Student: The residue that stands out at this site is a helical aspartate with three binder side chains gathered around it. It belongs to the target, the N-terminal domain of a bacterial RsbT co-antagonist protein, RsbRD.

Target: MTGAGVGSAQLTGALAARKDAIVRAWLARTLETYPEGTARFLDKERDPFRNPVGQGLKEALPALFDELLGAMDPGRLAPLLDGIVRIRAVQDFSPSQAVAFVFLLKQVIRHELRRPPHPALSPSGGEDEGEGAMDLGALDGRIDEMALLAFDLFMRCREQMFTIKADEARRRTSLLERMQERS

Starting nanobody: QVQLQESGGGLVQAGGSLRLSCAASGRTSSGSIMGWFRQAPGKEREFVAAIIGDGLLTYDADSVKGRFAISRDNAKNTVYLQMNSLKPEDTAVYYCAAGRSFLGPQRPSGYAYWGQGTQVTVSS

The predicted pose of the binder on its target:
Amino acid sequence: MTGAGVGSAQLTGALAARKDAIVRAWLARTLETYPEGTARFLDKERDPFRNPVGQGLKEALPALFDELLGAMDPGRLAPLLDGIVRIRAVQDFSPSQAVAFVFLLKQVIRHELRRPPHPALSPSGGEDEGEGAMDLGALDGRIDEMALLAFDLFMRCREQMFTIKADEARRRTSLLERMQERS
Amino acid sequence: QVQLQESGGGLVQAGGSLRLSCAASGRTSSGSIMGWFRQAPGKEREFVAAIIGDGLLTYDADSVKGRFAISRDNAKNTVYLQMNSLKPEDTAVYYCAAGRSFLGPQRPSGYAYWGQGTQVTVSS
Repeated sequence: MTGAGVGSAQLTGALAARKDAIVRAWLARTLETYPEGTARFLDKERDPFRNPVGQGLKEALPALFDELLGAMDPGRLAPLLDGIVRIRAVQDFSPSQAVAFVFLLKQVIRHELRRPPHPALSPSGGEDEGEGAMDLGALDGRIDEMALLAFDLFMRCREQMFTIKADEARRRTSLLERMQERS
Repeated sequence: QVQLQESGGGLVQAGGSLRLSCAASGRTSSGSIMGWFRQAPGKEREFVAAIIGDGLLTYDADSVKGRFAISRDNAKNTVYLQMNSLKPEDTAVYYCAAGRSFLGPQRPSGYAYWGQGTQVTVSS
């Protein structure tokens, strides 16, 4: 099945049928954006109490994938993306590193679509669509929208952190100036 | 399929405050993005503010930043615009809008549903 010929109903159906494989691969690629030791812990520790961050990723990515195939509701997308990028905003991630996991989904989807489908899900002979449904180009646009929303969420958190640090620096400078005036 | 009704406009002295409300009725299939726009006589419709979800992200036009605040009560399906430190330049018809896509919350084309508008007049 090629991206150029896949119809909207066929593409959505093919992706939905492969959701578990796609989300598992997407999670694996997302974990690779962390340092190796952290990635291993987030992947292997299955106790939600001991690994709430890993569990959060395992919950958010399937929900984000459902929105990709569905309504793309910003009100549902934003909290899911925020849960991921707020953690990265307080770490040493650059903006691009923090949101790159969203773009990895393009590669993951293309890799999975190259795999032989289950026989009951084999593509029909029809490659043309006229129903206004999603194709790979439209899917890429949705992923881009997700990435832009994640970027805004990341930057809002980073801006809040910068404001706090600037206020602290001003207070420390003012205190030091007053202490020097006493001497 | 969504009807939007603005209220709370009126005449106010410069430096004063007003709070606009936008009540949504009907069913909306897309409506997590709500925005306020304004149009003064002889000018193009101008972005004022937008809100996503229950306020996780908000956007303000530079001209109103620090003076206006958008908020939302999802239980009442109502969006508010608190306008403080009003200036004569804020005089306009204010429109509420509901959108379907994050891309372009500052542009009218990102919004599928619009209210009829409410007049705000700021006297010197």

How do the two meet?

Tutor: All structures and outcomes here are computed, not measured. With each chain numbered sequentially, that aspartate is target D152, and binder L57, Y59 and F102 surround it. The site spans helical stretches at target P74 to D82 and R142 to R156, plus a loop at A71 to D73. The starting nanobody is our baseline.

Student: What does trial 1, L56F with Y59V in CDR2, do?

Tutor: It is predicted to be strongly damaging. Binder L56 lies against target A78, P79, D82 and L153, while Y59 hydrogen-bonds to D152. The variant has no reliable pose. Phenylalanine may fit poorly and valine cannot make that bond, but the two effects are inseparable.

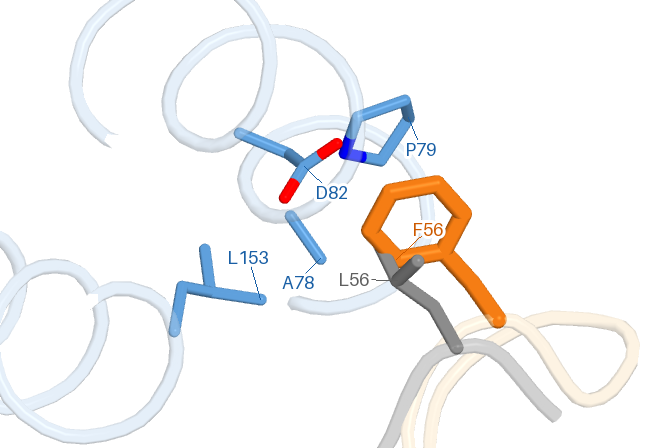
L56F beside target A78, P79, D82 and L153, with the old side chain gray, the new one orange and target residues blue. Throughout, dashed lines are the polar contacts of just the one model drawn; some don't hold up in repeat predictions, and the text doesn't count them.

Student: Trial 2 is S32N, in CDR1.

Tutor: The prediction is that it is damaging. Binder S32 hydrogen-bonds to target D73, and with asparagine the model cannot place the binder confidently. Asparagine can donate hydrogen bonds too, so the contacts leave this unexplained.

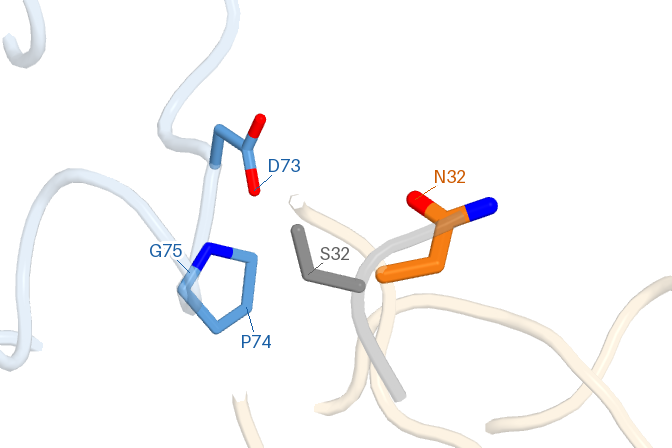
S32N near target D73, P74 and G75.

Student: And L57M in trial 3?

Tutor: That is predicted to be strongly damaging. Binder L57 rests on target D152, L153 and R156, and no dependable pose emerges with methionine. Both are hydrophobic, which suggests that leucine's compact, branched shape matters.

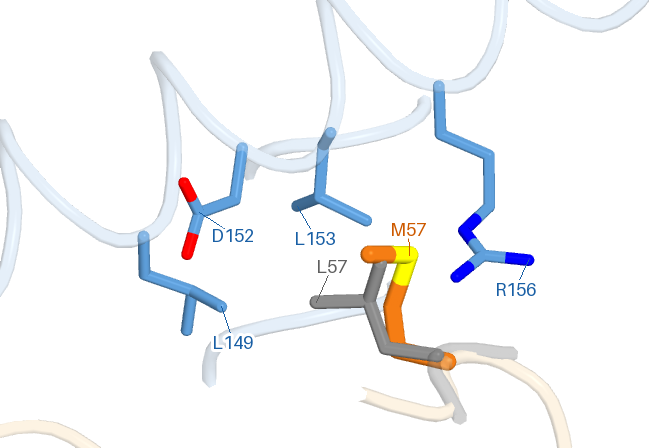
L57M with target L149, D152, L153 and R156.

Student: Trial 4 combines L56D with G104L in CDR3.

Tutor: Together they are predicted to be severely damaging, and the binder's placement becomes uncertain. Aspartate puts a negative charge where L56 meets nonpolar side chains and the acidic target D82. Binder G104 has no consistent contact, but its flexibility could matter to the loop.

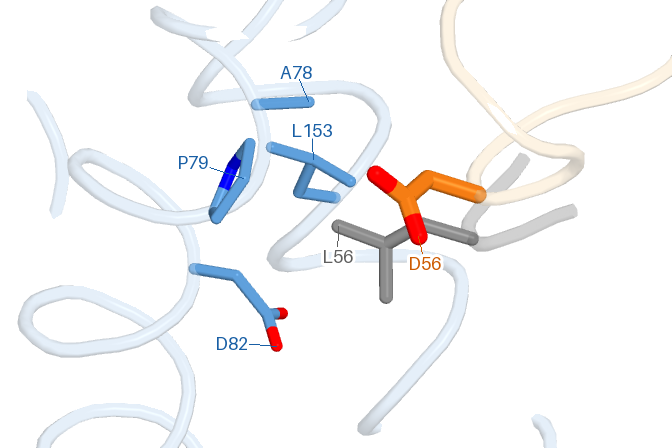
L56D among target A78, P79, D82 and L153.

Student: What about I52G and F102N, in trial 5?

Tutor: The pair is predicted to be strongly damaging. Binder I52 touches target P74. F102 covers E145, L148, L149 and D152, and its backbone hydrogen-bonds to E145. Both mutations remove hydrophobic surface, which may be why no convincing pose remains.

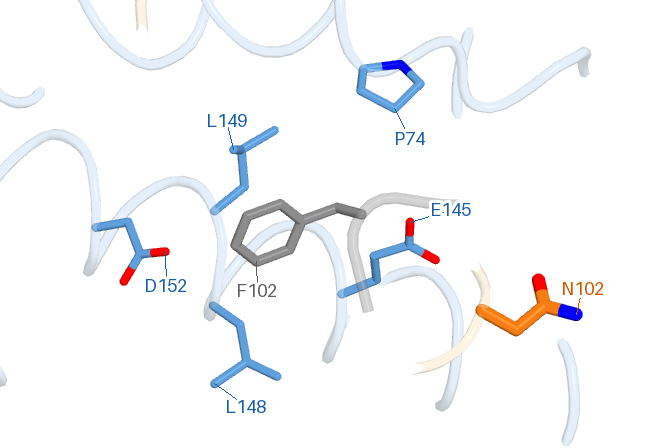
F102N, overlaid on the baseline pose, with target P74, E145, L148, L149 and D152.

Student: Trial 6 tries L57W with T58E.

Tutor: Again the predicted effect is strongly damaging, with no trustworthy pose. Tryptophan may be too bulky for leucine's place by target L153. Binder T58 has no steady contact, though the added charge could contribute.

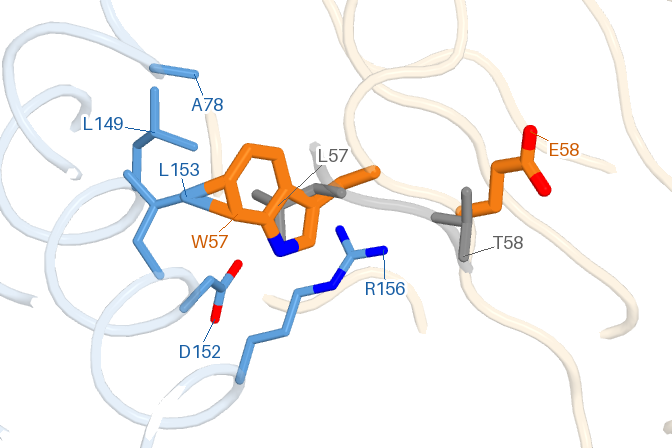
L57W and T58E near target A78, L149, D152, L153 and R156.

Student: How do S32P and R100E fare in trial 7?

Tutor: They are predicted to be damaging, and the pose is left unresolved. Proline removes the hydroxyl that bonds to target D73 and constrains the backbone. Binder R100 only grazes P74, but glutamate reverses its charge near an acidic site. Either could be responsible.

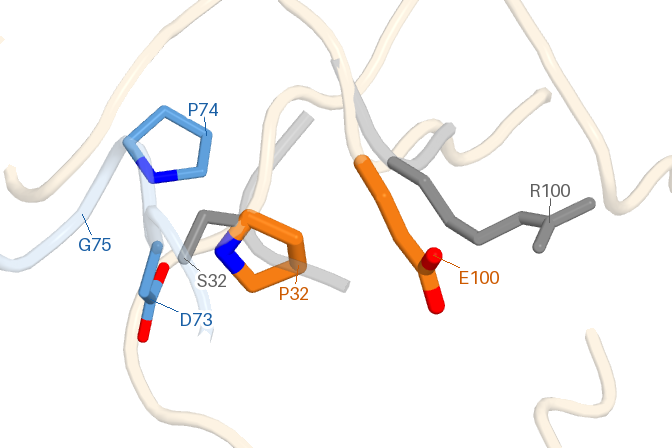
S32P and R100E beside target D73, P74 and G75.

Student: Trial 8 is G53W alone, in CDR2.

Tutor: It is predicted to be severely damaging. Binder G53 just brushes target G75, and tryptophan yields no reliable pose. There is probably too little room for a large ring system.

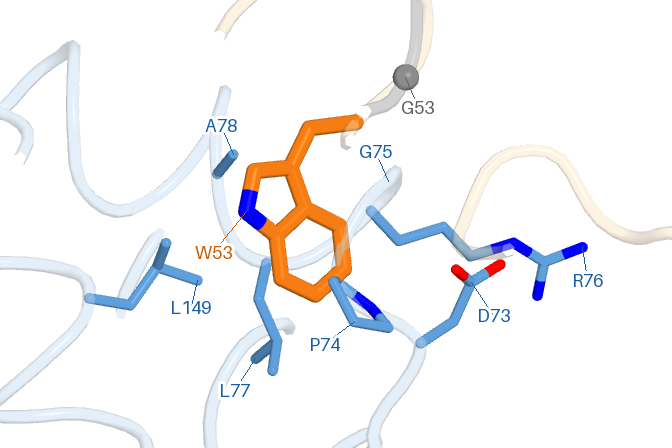
G53W, overlaid on the baseline pose, with target D73 through A78 and L149.

Student: And L56T with L57Y, in trial 9?

Tutor: Strongly damaging, the model predicts, with no settled pose. Both binder leucines touch target L153. Threonine is shorter and more polar, and tyrosine is larger, so either may spoil the fit. The starting design remains the baseline.

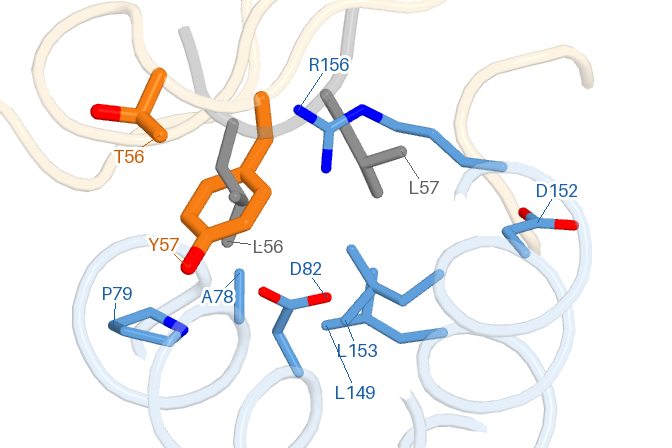
L56T and L57Y with target A78, P79, D82, L149, D152, L153 and R156.

Student: Trial 10 pairs S32L with G53A.

Tutor: This is predicted to be advantageous, and both mutations enter the baseline. Binder L32 gives up the bond to target D73 and finds no steady partner, while A53 now touches P79. A methyl group may fill space that tryptophan overfills, though neither mutation is tested alone.

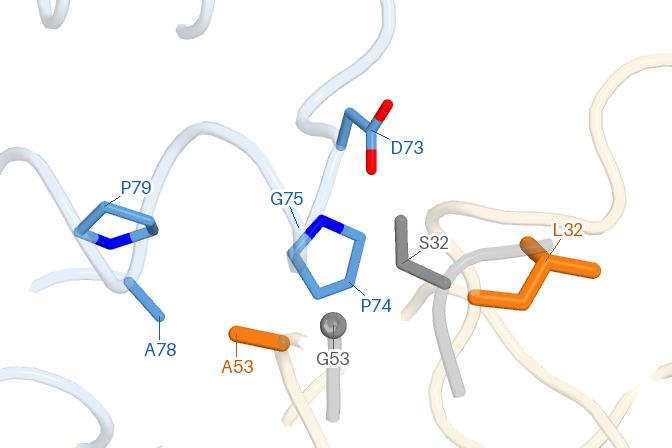
G53A and S32L near target D73, P74, G75, A78 and P79.

Student: What does S101R, in CDR3, do in trial 11?

Tutor: It is predicted to be advantageous and is carried forward. Serine scarcely reaches target E145, whereas arginine forms a salt bridge with it and lies along both E145 and M72. That seems to outweigh the like charge of target R142 nearby. Binder F102 also shifts its packing from D152 toward E145.

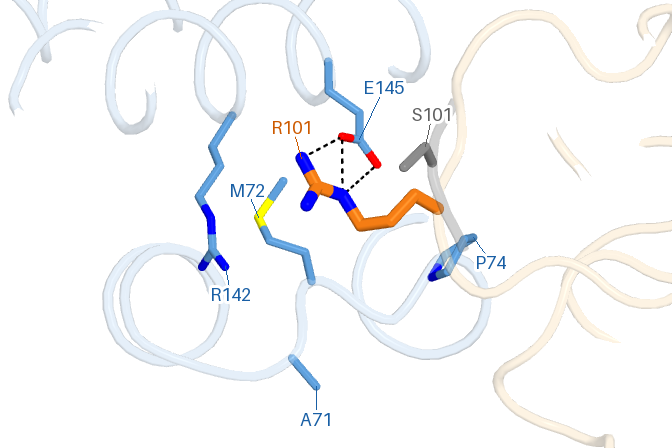
S101R with target A71, M72, P74, R142 and E145.

Student: Trial 12 restores serine with L32S and adds R100K.

Tutor: The combination is predicted to be advantageous, so it becomes the baseline. Binder S32 lightly touches target D73, and K100 skims A71 through P74 just as arginine does. Packing of binder I33 on P74 and of F102 on E145 drops out. These contacts do not account for the gain.

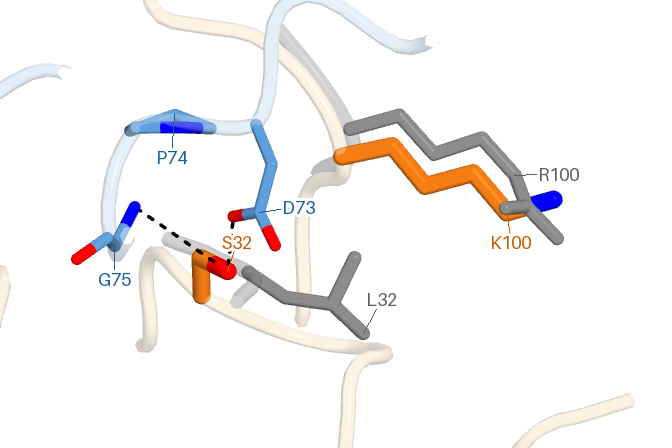
R100K and L32S beside target D73, P74 and G75.

Student: What of P105R and R107K, both in CDR3, in trial 13?

Tutor: They are predicted to be advantageous, and both are kept. Binder P105 has no steady contact, but R105 forms a salt bridge with target D152. Position 107 makes no lasting contact either way, so the bridge is a plausible cause, though not an isolated one.

The I33 and F102 contacts return, and binder L103 gains a backbone hydrogen bond to E145. Binder T58 loses a backbone bond to target R156, and R101 loses its packing on E145.

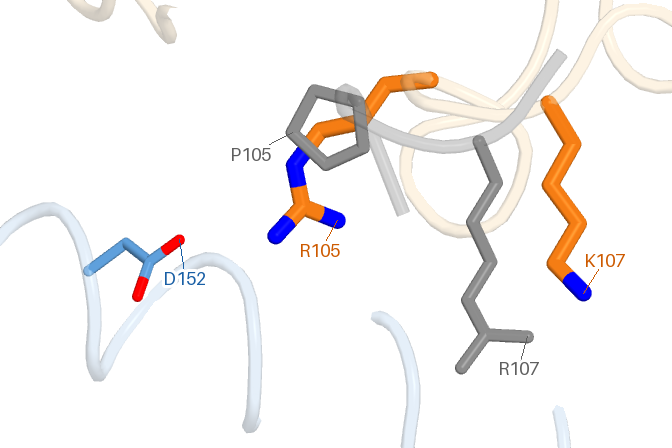
P105R and R107K, shown with target D152.

Student: Trial 14 brings A53F and L57R.

Tutor: These are predicted to be strongly damaging, leaving no credible pose. Binder A53 now only brushes target P74, G75 and A78, and phenylalanine may crowd them. Arginine at 57 could pair with D152, but it also puts a charge beside target L153 and the positive R156.

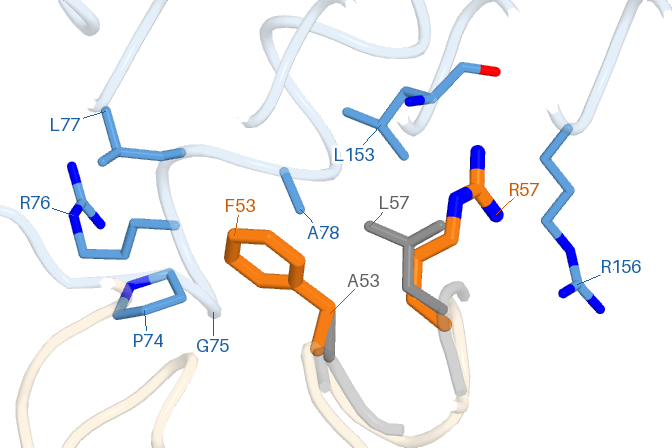
L57R and A53F, overlaid on the baseline pose, with target P74 through A78, L153 and R156.

Student: And K100E with F102D, in trial 15?

Tutor: That pair is predicted to be strongly damaging too, although a pose survives. Binder D102 hardly touches target E145, losing phenylalanine's packing on L148 and L149 and its backbone bond. E100 still skims M72 and P74. Elsewhere, binder S32 loses its bond to the G75 backbone, L56 its contact with D82, and L103 its bond to E145. Lost hydrophobic cover and charge repulsion probably both contribute.

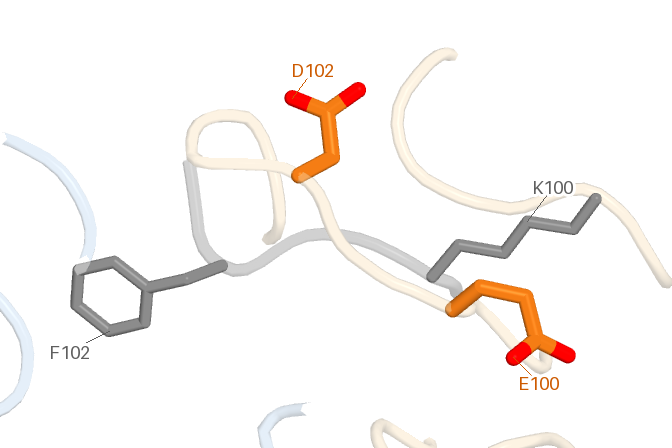
F102D and K100E, with the baseline binder overlaid on the new pose and no target residue close enough to draw.

Student: Which design is best overall?

Tutor: The one from trial 13, carrying G53A, R100K, S101R, P105R and R107K. It is predicted to be far better than the start, with a confidently modelled interface.

Final nanobody: QVQLQESGGGLVQAGGSLRLSCAASGRTSSGSIMGWFRQAPGKEREFVAAIIADGLLTYDADSVKGRFAISRDNAKNTVYLQMNSLKPEDTAVYYCAAGKRFLGRQKPSGYAYWGQGTQVTVSS

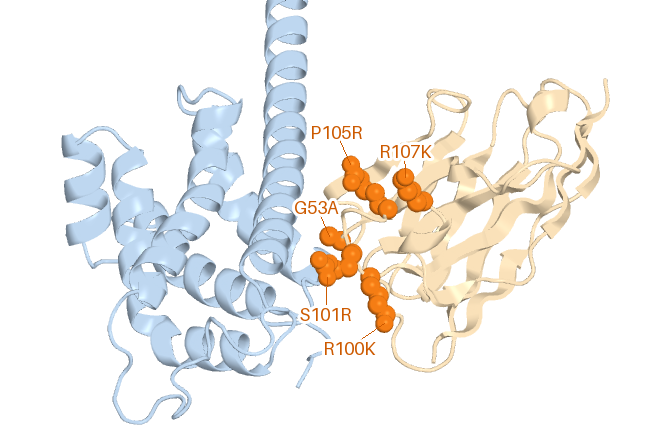
The final complex, with the target pale blue, the binder pale orange and side chains that differ from the start as orange spheres.

Student: So what does this target want from a binder?

Tutor: The predictions favor a hydrophobic center with positive charges beside it. Binder L56 and L57 cover target L153, F102 covers L148 and L149, and I33 rests on P74. Arginines at binder 101 and 105 pair with target E145 and D152. Y59 hydrogen-bonds to D152, and the backbones of F102 and L103 to E145. Serine at 32 bonds to D73 and G75, though leucine there also appears in an improved design.

They favor a small side chain at 53 and disfavor replacing L57, even with methionine. Variants that replace L56 or F102, or put an acid at 100, also fare poorly, but that evidence comes only from paired mutations.